# Reading an interface one mutation at a time: a minibinder on arylamine N-acetyltransferase

Our target is arylamine N-acetyltransferase from *Vibrio parahaemolyticus*, an enzyme of a family that moves acetyl groups onto arylamines. The binder is a 63-residue minibinder. Nothing here was measured in the laboratory: the structures and the effects on binding are all computational predictions.

Target sequence: LNTLGFEARSLLGRVHVSGTPTGRSHQITLVTLEEQTWIVDVGFGSNTPRAPLPFILDQVIQTDLQTFRFVKDAQFGYFLQVLSTDGTDTWNNLYSFDLEFVFAGDIACSNFFTSTSPNSRFTSARVAARATESGLVTLLNYTLRCTNHEALTEIELEPGQTYLDALKEYFGIELDAQYDELRPLPDA

Starting design: SRLEEIADRVLDALESNGFELVSFEEDDDRYTLVLRRGNFTVEATISRFDDDYAIFFEIEREN

Structure prediction before any mutation:
């Protein structure tokens, strides 16, 4: 519920930590409250911010653990940079993002690419996504997740007709197939 | 249309990651794409759901 003029939408970023940008796979949230805009990183890791950051270009943002700033870039849109801790006082690119609208398809592609890592031994995967005004509904294999700005709900689907029913219920997808005609997944 | 725009963005994302389009089918409320990269095959269904849009991937790695 957003009775205070609170809005949130998903963005996708590229990780630059190793110097070569990834695909658009880093999921972040742009939050607007009372005309102030924040970047909230919903992922985890030692290099990602632990608190909302005000999205103000060229402003140094010091937290307990790290010093950040956002800068504009002609190629990648915007960078979140982190100040080095090795004493060189250099700014390192953490991730880039733009403000383009992110569709359910973009989120599904993001989840898809993490599922097809070169180190994966999976022979198959199923991925679905639907972006809603209040959040996101995703499916990875058997795990259905519904996220809104306040909560995450997770459901493990059973193989069989129940799985197909969930595709219809949560994504509006009706396959012209019986469950055993889908590409098999690894055992749950 | 919005559905076409979403399908195009999905295609662009997959092609940016080395997938090549094998087939492309359009119905009034649905796009179905098949793409391949090396031994991976992806079938993507992009469809309308009320005022929202959804995508479903089936992904297989062939040996």
């Amino acid at each position: 519920l957003n009775t205070l003029g609170f809005e949130a939408r998903s963005l996708l970023g590229r990780v630059h930590v190793s110097g070569t940008p990834t695909g658009r796979s880093h999921q972040i949230t742009l939050v607007t409250l009372e005309e102030q805009t924040w970047i909230v990183d919903v992922g985890f890791g030692s290099n990602t911010p632990r608190a909302p950051l005000p999205f103000i270009l060229d402003q140094v943002i010091q937290t307990d653990l790290q010093t950040f700033r956002f800068v504009k870039d002609a190629q990648f849109g915007y960078f979140l940079q982190v100040l080095s801790t090795d004493g060189t006082d250099t700014w390192n690119n953490l991730y880039s993002f733009d403000l383009e609208f992110v569709f359910a398809g973009d989120i599904a592609c993001s989840n898809f690419f993490t599922s097809t890592s070169p180190n994966s031994r999976f022979t198959s995967a199923r991925v679905a996504a639907r972006a809603t005004e209040s959040g996101l509904v995703t499916l990875l294999n058997y795990t259905l997740r519904c996220t809104n700005h306040e909560a995450l709900t997770e459901i493990e689907l059973e193989p069989g007709q129940t799985y197909l029913d969930a595709l219809k219920e949560y994504f509006g997808i009706e396959l012209d197939a019986q469950y055993d005609e889908l590409r098999p997944l690894p055992d749950a | 249309s919005r559905l076409e725009e979403i399908a195009d963005r999905v295609l662009d994302a997959l092609e940016s990651n080395g997938f090549e389009l094998v087939s492309f089918e359009e119905d009034d409320d649905r796009y179905t794409l098949v793409l391949r990269r090396g031994n991976f095959t992806v079938e993507a269904t992009i469809s309308r759901f009320d005022d929202d849009y959804a995508i479903f991937f089936e992904i297989e790695r062939e040996n």

In the starting model, the binder meets the target through a helix and a strand. On the helix, Ile6, Arg9, Ala13 and Leu14 face a target stretch that includes Phe103, Asp106, Cys109 and Phe112. The strand from Asp52 to Arg61 runs beside a target strand, and the backbones of Ile55, Phe57, Ile59 and Arg61 hydrogen-bond with the backbones of the target's Ala129, Val127, Ala125 and Thr123.

The side chains of that binder strand divide the work. Phe56 sits among the target's Arg126, Ala128, Leu167, Ile173 and Leu175. Asp52 forms a salt bridge with the target's Arg130, and Glu60 forms one with its Arg183. This is our first baseline. Each variant is compared with the baseline of its moment and replaces it only if predicted to be better.

## 1. Arg30Gln

The mutation Arg30Gln, on the binder's second strand, is predicted to strengthen binding, and it becomes the baseline. Arg30 only grazes the target's Glu174 and Asp176. Gln30 is no more firmly engaged, lying lightly near Gly172, Ile173 and Glu174. Elsewhere, the binder's Thr45 now rests on the target's Ile173, and Glu58 on Leu182. Losing a positive charge beside two acids would not obviously help, so the gain may lie in these neighboring contacts.

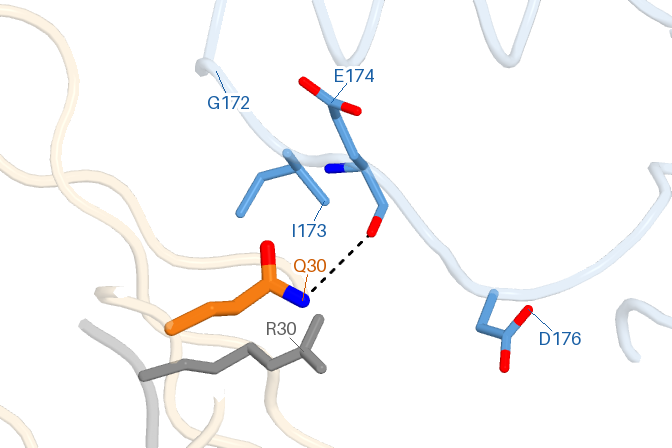
Close-up of Arg30Gln, with the old side chain in gray, the new one in orange and the target's Gly172, Ile173, Glu174 and Asp176 in blue. Throughout, dashed lines are the polar contacts of just the one model drawn; a bond that most other predictions lack is treated as absent in the text.

## 2. Leu14Gly

On the binder's helix, Leu14Gly is predicted to leave binding about unchanged, so the baseline stays. Leu14 rests against the target's Cys109, while Gly14, with no side chain to offer, has only a light touch on Phe113. The binder's Phe19 and Arg37 pick up contacts with the target's Thr116, and Arg9 loses its contact with Phe103. These small gains and losses may roughly cancel.

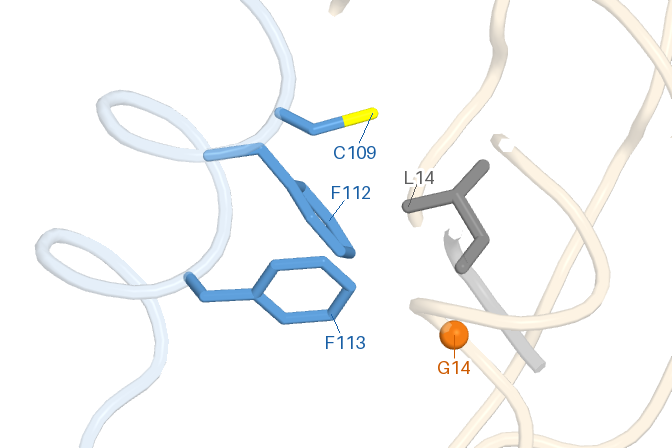
Close-up of Leu14Gly with the target's Cys109, Phe112 and Phe113.

## 3. Glu60Ser

Near the end of the binder's last strand, Glu60Ser is computed to be favorable and is carried forward. Glu60 holds the target's Arg183 through a salt bridge. Ser60 gives up that charge pairing but still touches Arg183 and hydrogen-bonds to it. A small polar side chain seems to be enough here, although the contacts alone do not show why it should be better than the acid.

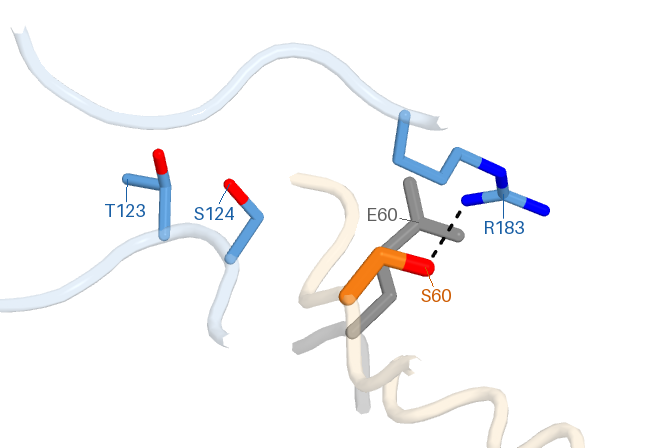
Close-up of Glu60Ser with the target's Thr123, Ser124 and Arg183.

## 4. Phe56His

Phe56His, in the middle of the same strand, is predicted to weaken binding severely, and the baseline is kept. Phe56 lies against the target's Arg126, Ala128, Leu167, Ile173 and Leu175, a largely greasy setting. With His56 the model no longer places the binder reliably, so no new contacts can be read. The likely problem is that histidine is smaller and more polar than the phenylalanine it replaces.

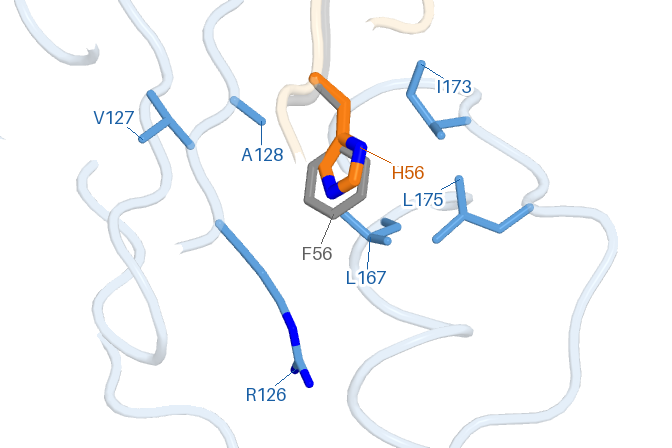
Close-up of Phe56His with the target's Arg126, Val127, Ala128, Leu167, Ile173 and Leu175.

## 5. Thr41Leu

The mutation Thr41Leu, on the binder's third strand, is computed to be neutral, and the baseline does not move. Thr41 has only a passing contact with the target's Arg183, whereas Leu41 lies more fully against it. Leucine has no charge or polar group to offer an arginine, which may be why the extra contact brings no predicted benefit.

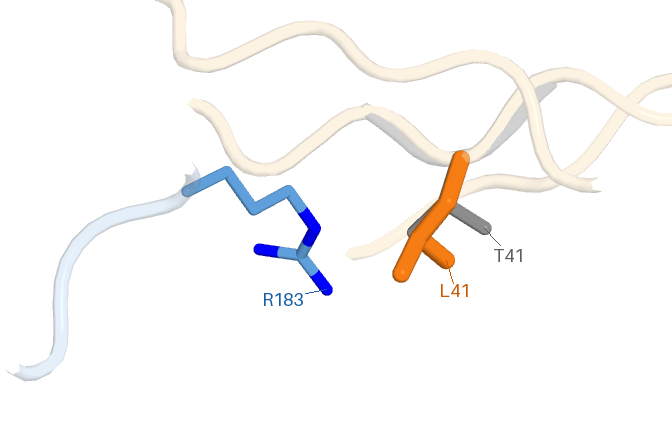
Close-up of Thr41Leu with the target's Arg183.

## 6. Leu14Pro

We return to the helix with Leu14Pro, which is computed to be unfavorable; the baseline holds. Leu14 contacts the target's Phe112, and Pro14 contacts Phe113 instead. The variant even gains contacts, with the binder's Ala13 on Cys109 and Glu62 in a salt bridge with Arg183. The cost is therefore probably not at the surface: proline tends to disrupt helices, and that may outweigh the gains.

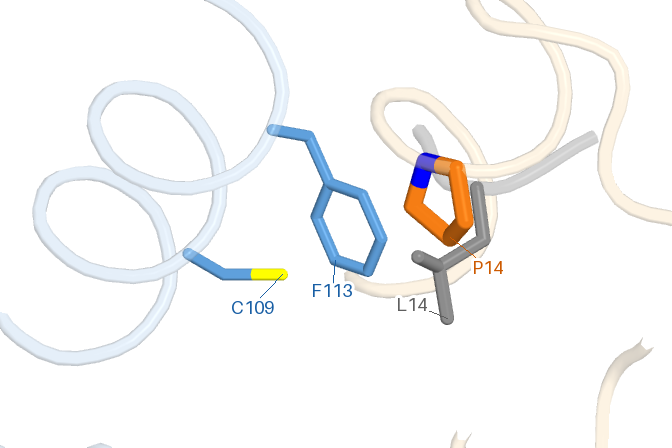
Close-up of Leu14Pro, the old binder laid onto the new pose, with the target's Cys109 and Phe113.

## 7. Ile55Val

Ile55Val, on the last strand, is predicted to make little difference, and the baseline remains. Ile55 touches the target's Ala108, a contact the shorter Val55 gives up. The backbone hydrogen bond between position 55 and the target's Ala129 survives. That preserved bond fits a neutral result.

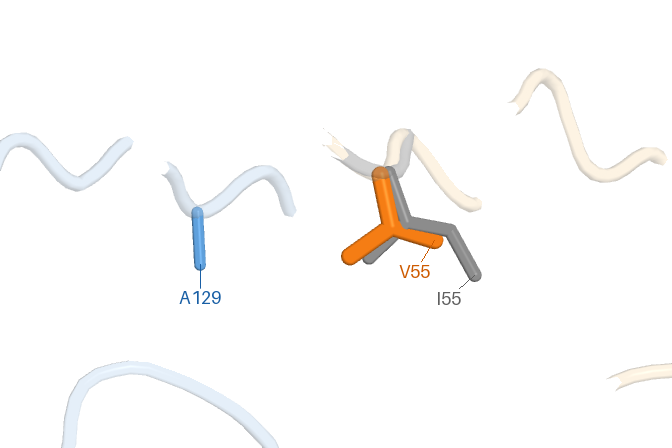
Close-up of Ile55Val, the old binder laid onto the new pose, with the target's Ala129.

## 8. Ser47Phe/Tyr53Trp/Ala54Leu

The triple variant Ser47Phe/Tyr53Trp/Ala54Leu is predicted to weaken binding drastically, so the baseline stays. Before the change, Ser47's side chain hydrogen-bonds to the backbone of the target's Gly172, Tyr53 lightly touches residues around Arg130, and Ala54 lies against Arg130 and Phe171. Afterward the model gives no trustworthy placement. All three new side chains are larger, so crowding is a reasonable suspicion, but this variant cannot tell us which one does the harm.

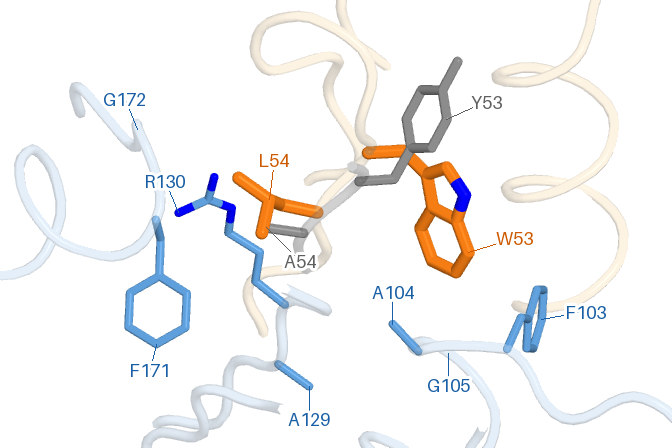
Close-up of Ala54Leu and Tyr53Trp with the target's Phe103, Ala104, Gly105, Ala129, Arg130, Phe171 and Gly172.

## 9. Asp52Tyr

At the start of the last strand, Asp52Tyr is computed to be unfavorable, and we keep the baseline. Asp52 forms a salt bridge with the target's Arg130 and also touches Thr132. Tyr52 turns to Ala131, Thr132 and Glu133, with a side-chain hydrogen bond to the backbone of Glu133. The binder's Phe49 also loses its contact with Glu169. The new contacts apparently do not repay the loss of a negative charge beside Arg130.

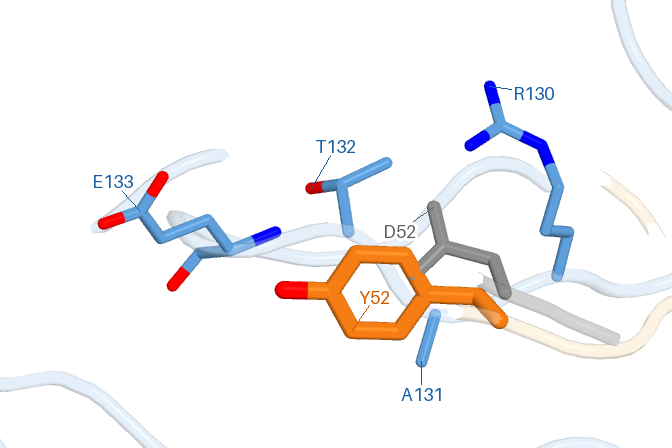
Close-up of Asp52Tyr with the target's Arg130, Ala131, Thr132 and Glu133.

## 10. Ile55Val/Phe57Tyr/Glu58Met

The combination Ile55Val/Phe57Tyr/Glu58Met is predicted to strengthen binding and becomes the baseline. Val55 again loses the contact with the target's Ala108 and keeps the backbone bond to Ala129. Tyr57 gives up Phe57's contacts with Ala108, Cys109, Phe112 and Val127, but its backbone bond to Val127 remains. Met58 stays against Leu182 without Glu58's hydrogen bond to the backbone of Arg183.

Ile55Val was neutral alone on this same baseline, so the gain probably depends on one or both of the other mutations. A greasy methionine suits Leu182, but its share is not isolated.

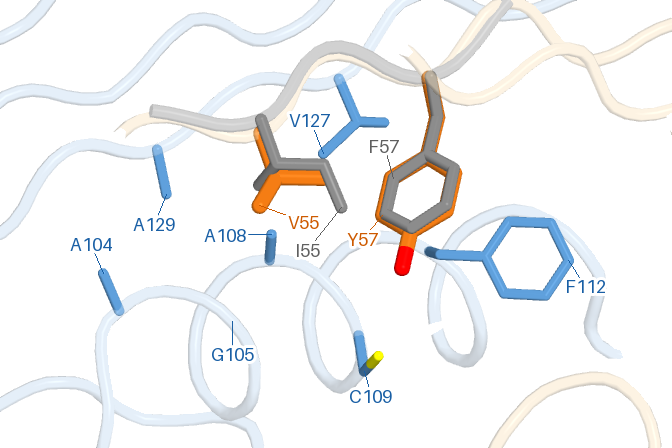
Close-up of Phe57Tyr and Ile55Val with the target's Ala104, Gly105, Ala108, Cys109, Phe112, Val127 and Ala129.

## 11. Leu14Ala

Leu14Ala is predicted to weaken binding, and the baseline stays. In the current model Leu14 has no lasting contact with the target, while Ala14 meets Phe113. Farther away, the binder's Asp52 loses its salt bridge with Arg130, and Phe49 loses Glu169. The lost salt bridge may contribute. Small size alone is a poor explanation, since the even smaller glycine was neutral on an earlier baseline.

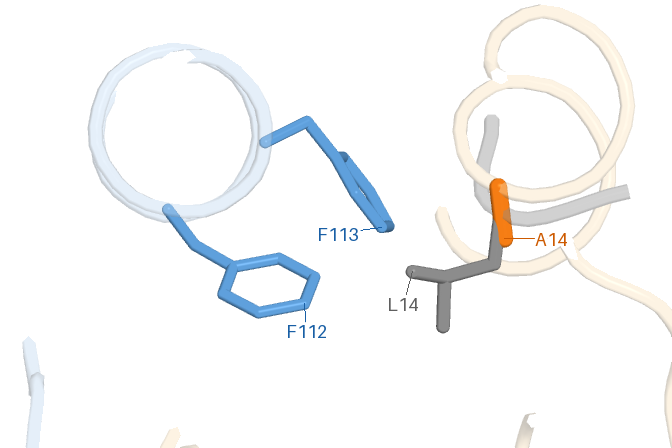
Close-up of Leu14Ala with the target's Phe112 and Phe113.

## 12. Arg9Glu/Ile59Leu

The pair Arg9Glu/Ile59Leu is computed to be favorable and sets a new baseline. Arg9 has no steady target contact at this point, whereas Glu9 lies against the target's Leu4. On the strand, Leu59 keeps the backbone bond that Ile59 makes with Ala125. These modest changes do not really explain the gain, and the two mutations cannot be credited separately.

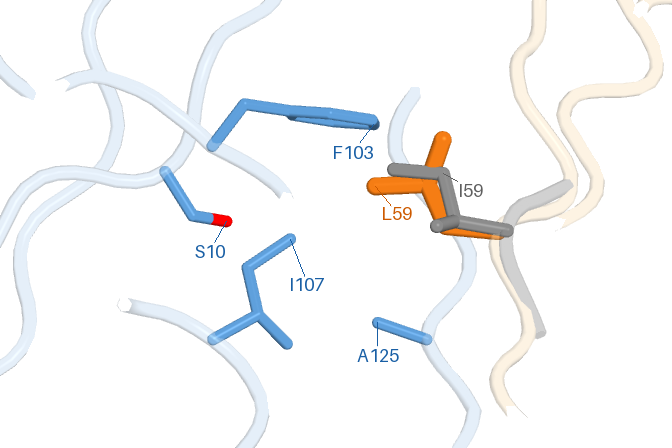
Close-up of Ile59Leu, the old binder laid onto the new pose, with the target's Ser10, Phe103, Ile107 and Ala125.

## 13. Ala13Leu

Ala13Leu, on the helix, is predicted to have no appreciable effect, so the baseline is unchanged. Ala13 makes no steady contact, while Leu13 reaches the target's Val102, Gly105 and Asp106. Part of that surface is polar, which may limit what a greasy side chain can gain there.

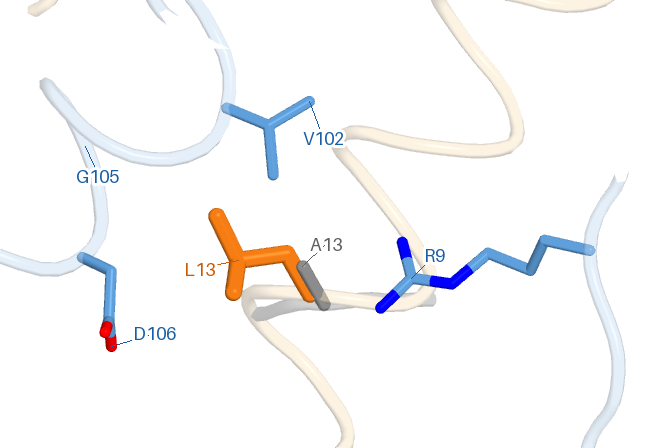
Close-up of Ala13Leu, the old binder laid onto the new pose, with the target's Arg9, Val102, Gly105 and Asp106.

## 14. Tyr53His/Ala54Val/Tyr57Trp

The variant Tyr53His/Ala54Val/Tyr57Trp is computed to be unfavorable, and the baseline stands. The binder shifts on the target. His53 trades light contacts around Arg130 for one with Arg50, while Val54 keeps Ala54's contacts with Arg130 and Phe171. Trp57 leaves Ala8 for Val42, Arg50, Ala51 and Pro52, still holding its backbone bond to Val127. The binder's Val55, however, loses its backbone bond to Ala129. The bulk of tryptophan may drive the shift, but the variant does not isolate it.

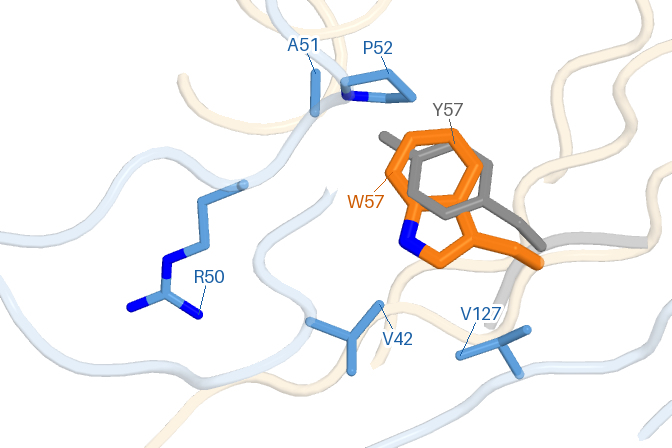
Close-up of Tyr57Trp, the old binder laid onto the new pose, with the target's Val42, Arg50, Ala51, Pro52 and Val127.

## 15. Leu59Phe/Ser60Gln

Leu59Phe/Ser60Gln is predicted to weaken binding, leaving the baseline in place. Phe59 gains the target's Phe6 and Val127 and keeps the backbone bond to Ala125. Gln60 touches Ser124 and Arg183 but loses Ser60's hydrogen bond to Arg183. The binder also shifts: its Glu9 pairs with the target's Arg50, its Val10 meets Ala51, and its Arg2 comes near the like-charged Arg50. The lost hydrogen bond may matter, though the two mutations remain entangled.

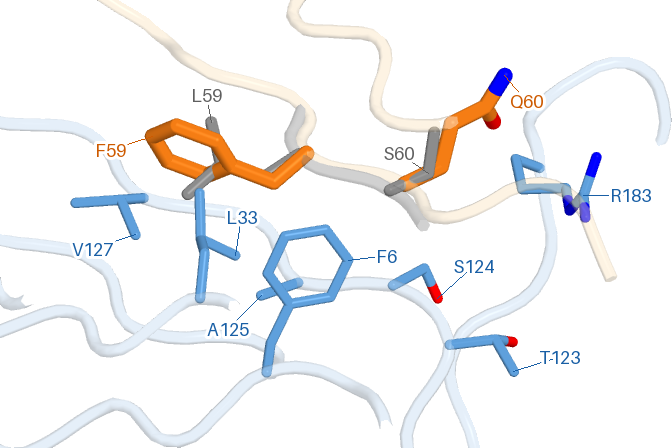
Close-up of Leu59Phe and Ser60Gln, the old binder laid onto the new pose, with the target's Phe6, Leu33, Thr123, Ser124, Ala125, Val127 and Arg183.

## 16. Ser47Leu

On the third strand, Ser47Leu is computed to be strongly unfavorable, and the baseline is retained. Ser47's side chain hydrogen-bonds to the backbone of the target's Gly172 and touches Ile173. Leu47 still contacts both residues but cannot make that bond. The binder shifts, and Gln30, Thr45 and Met58 lose their contacts with Glu174, Ile173 and Leu182. Losing the serine's polar group is a likely part of the cause.

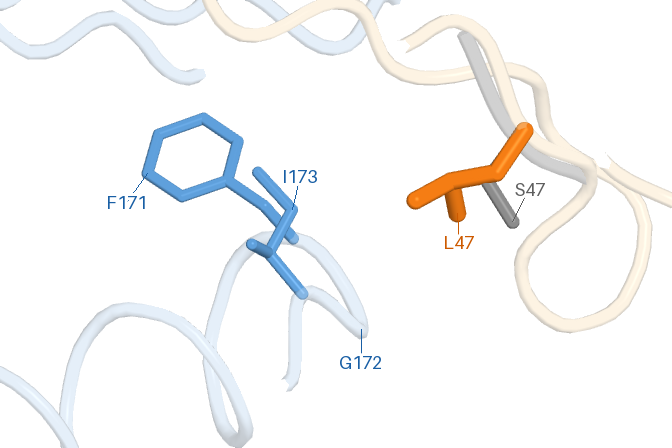
Close-up of Ser47Leu, the old binder laid onto the new pose, with the target's Phe171, Gly172 and Ile173.

## The final design

The best design overall is the baseline set by Arg9Glu/Ile59Leu. It also carries Arg30Gln, Glu60Ser, Ile55Val, Phe57Tyr and Glu58Met, and is predicted to bind far better than the starting design.

Final design: SRLEEIADEVLDALESNGFELVSFEEDDDQYTLVLRRGNFTVEATISRFDDDYAVFYMLSREN

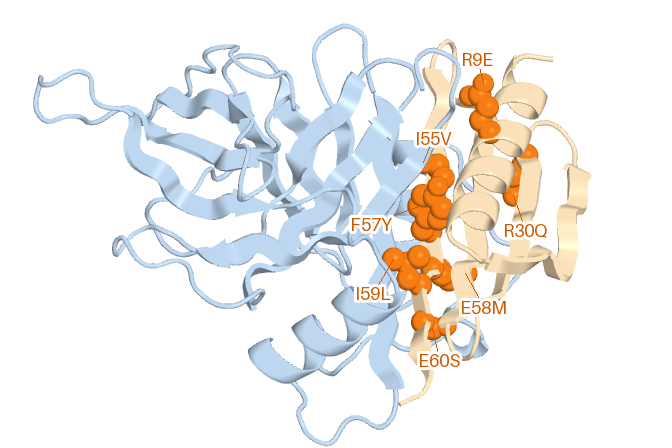
The whole final complex, with the target in pale blue, the binder in pale orange and the side chains that differ from the start shown as orange spheres.

## What this target wants from a binder

The predictions favor a binder strand paired with the target's strand from Thr123 to Ala129, with a few well-chosen side chains around it. At position 56, keep a large, greasy aromatic; histidine is predicted to be very costly. At 47, keep a small side chain that can hydrogen-bond to Gly172. Leucine alone fares very badly there, and phenylalanine appears only in a failed combination. At 52, keep an acid facing Arg130.

At 60, serine is favored over glutamate opposite Arg183; glutamine is doubtful, having been tried only alongside Leu59Phe. At 30, glutamine is favored over arginine. Methionine at 58, beside Leu182, and tyrosine at 57 belong to a successful combination, as do glutamate at 9 and leucine at 59, so their individual merits are unproven. Larger side chains at 54 appear only in failed combinations, which makes alanine the cautious choice.

Some positions are forgiving: valine and isoleucine look interchangeable at 55, and leucine is neutral at 13 and 41. Position 14 is less predictable, with glycine neutral but proline and alanine unfavorable. The broader lesson is that more contact is not automatically better: several variants gain contacts and are still predicted to bind no better, or worse.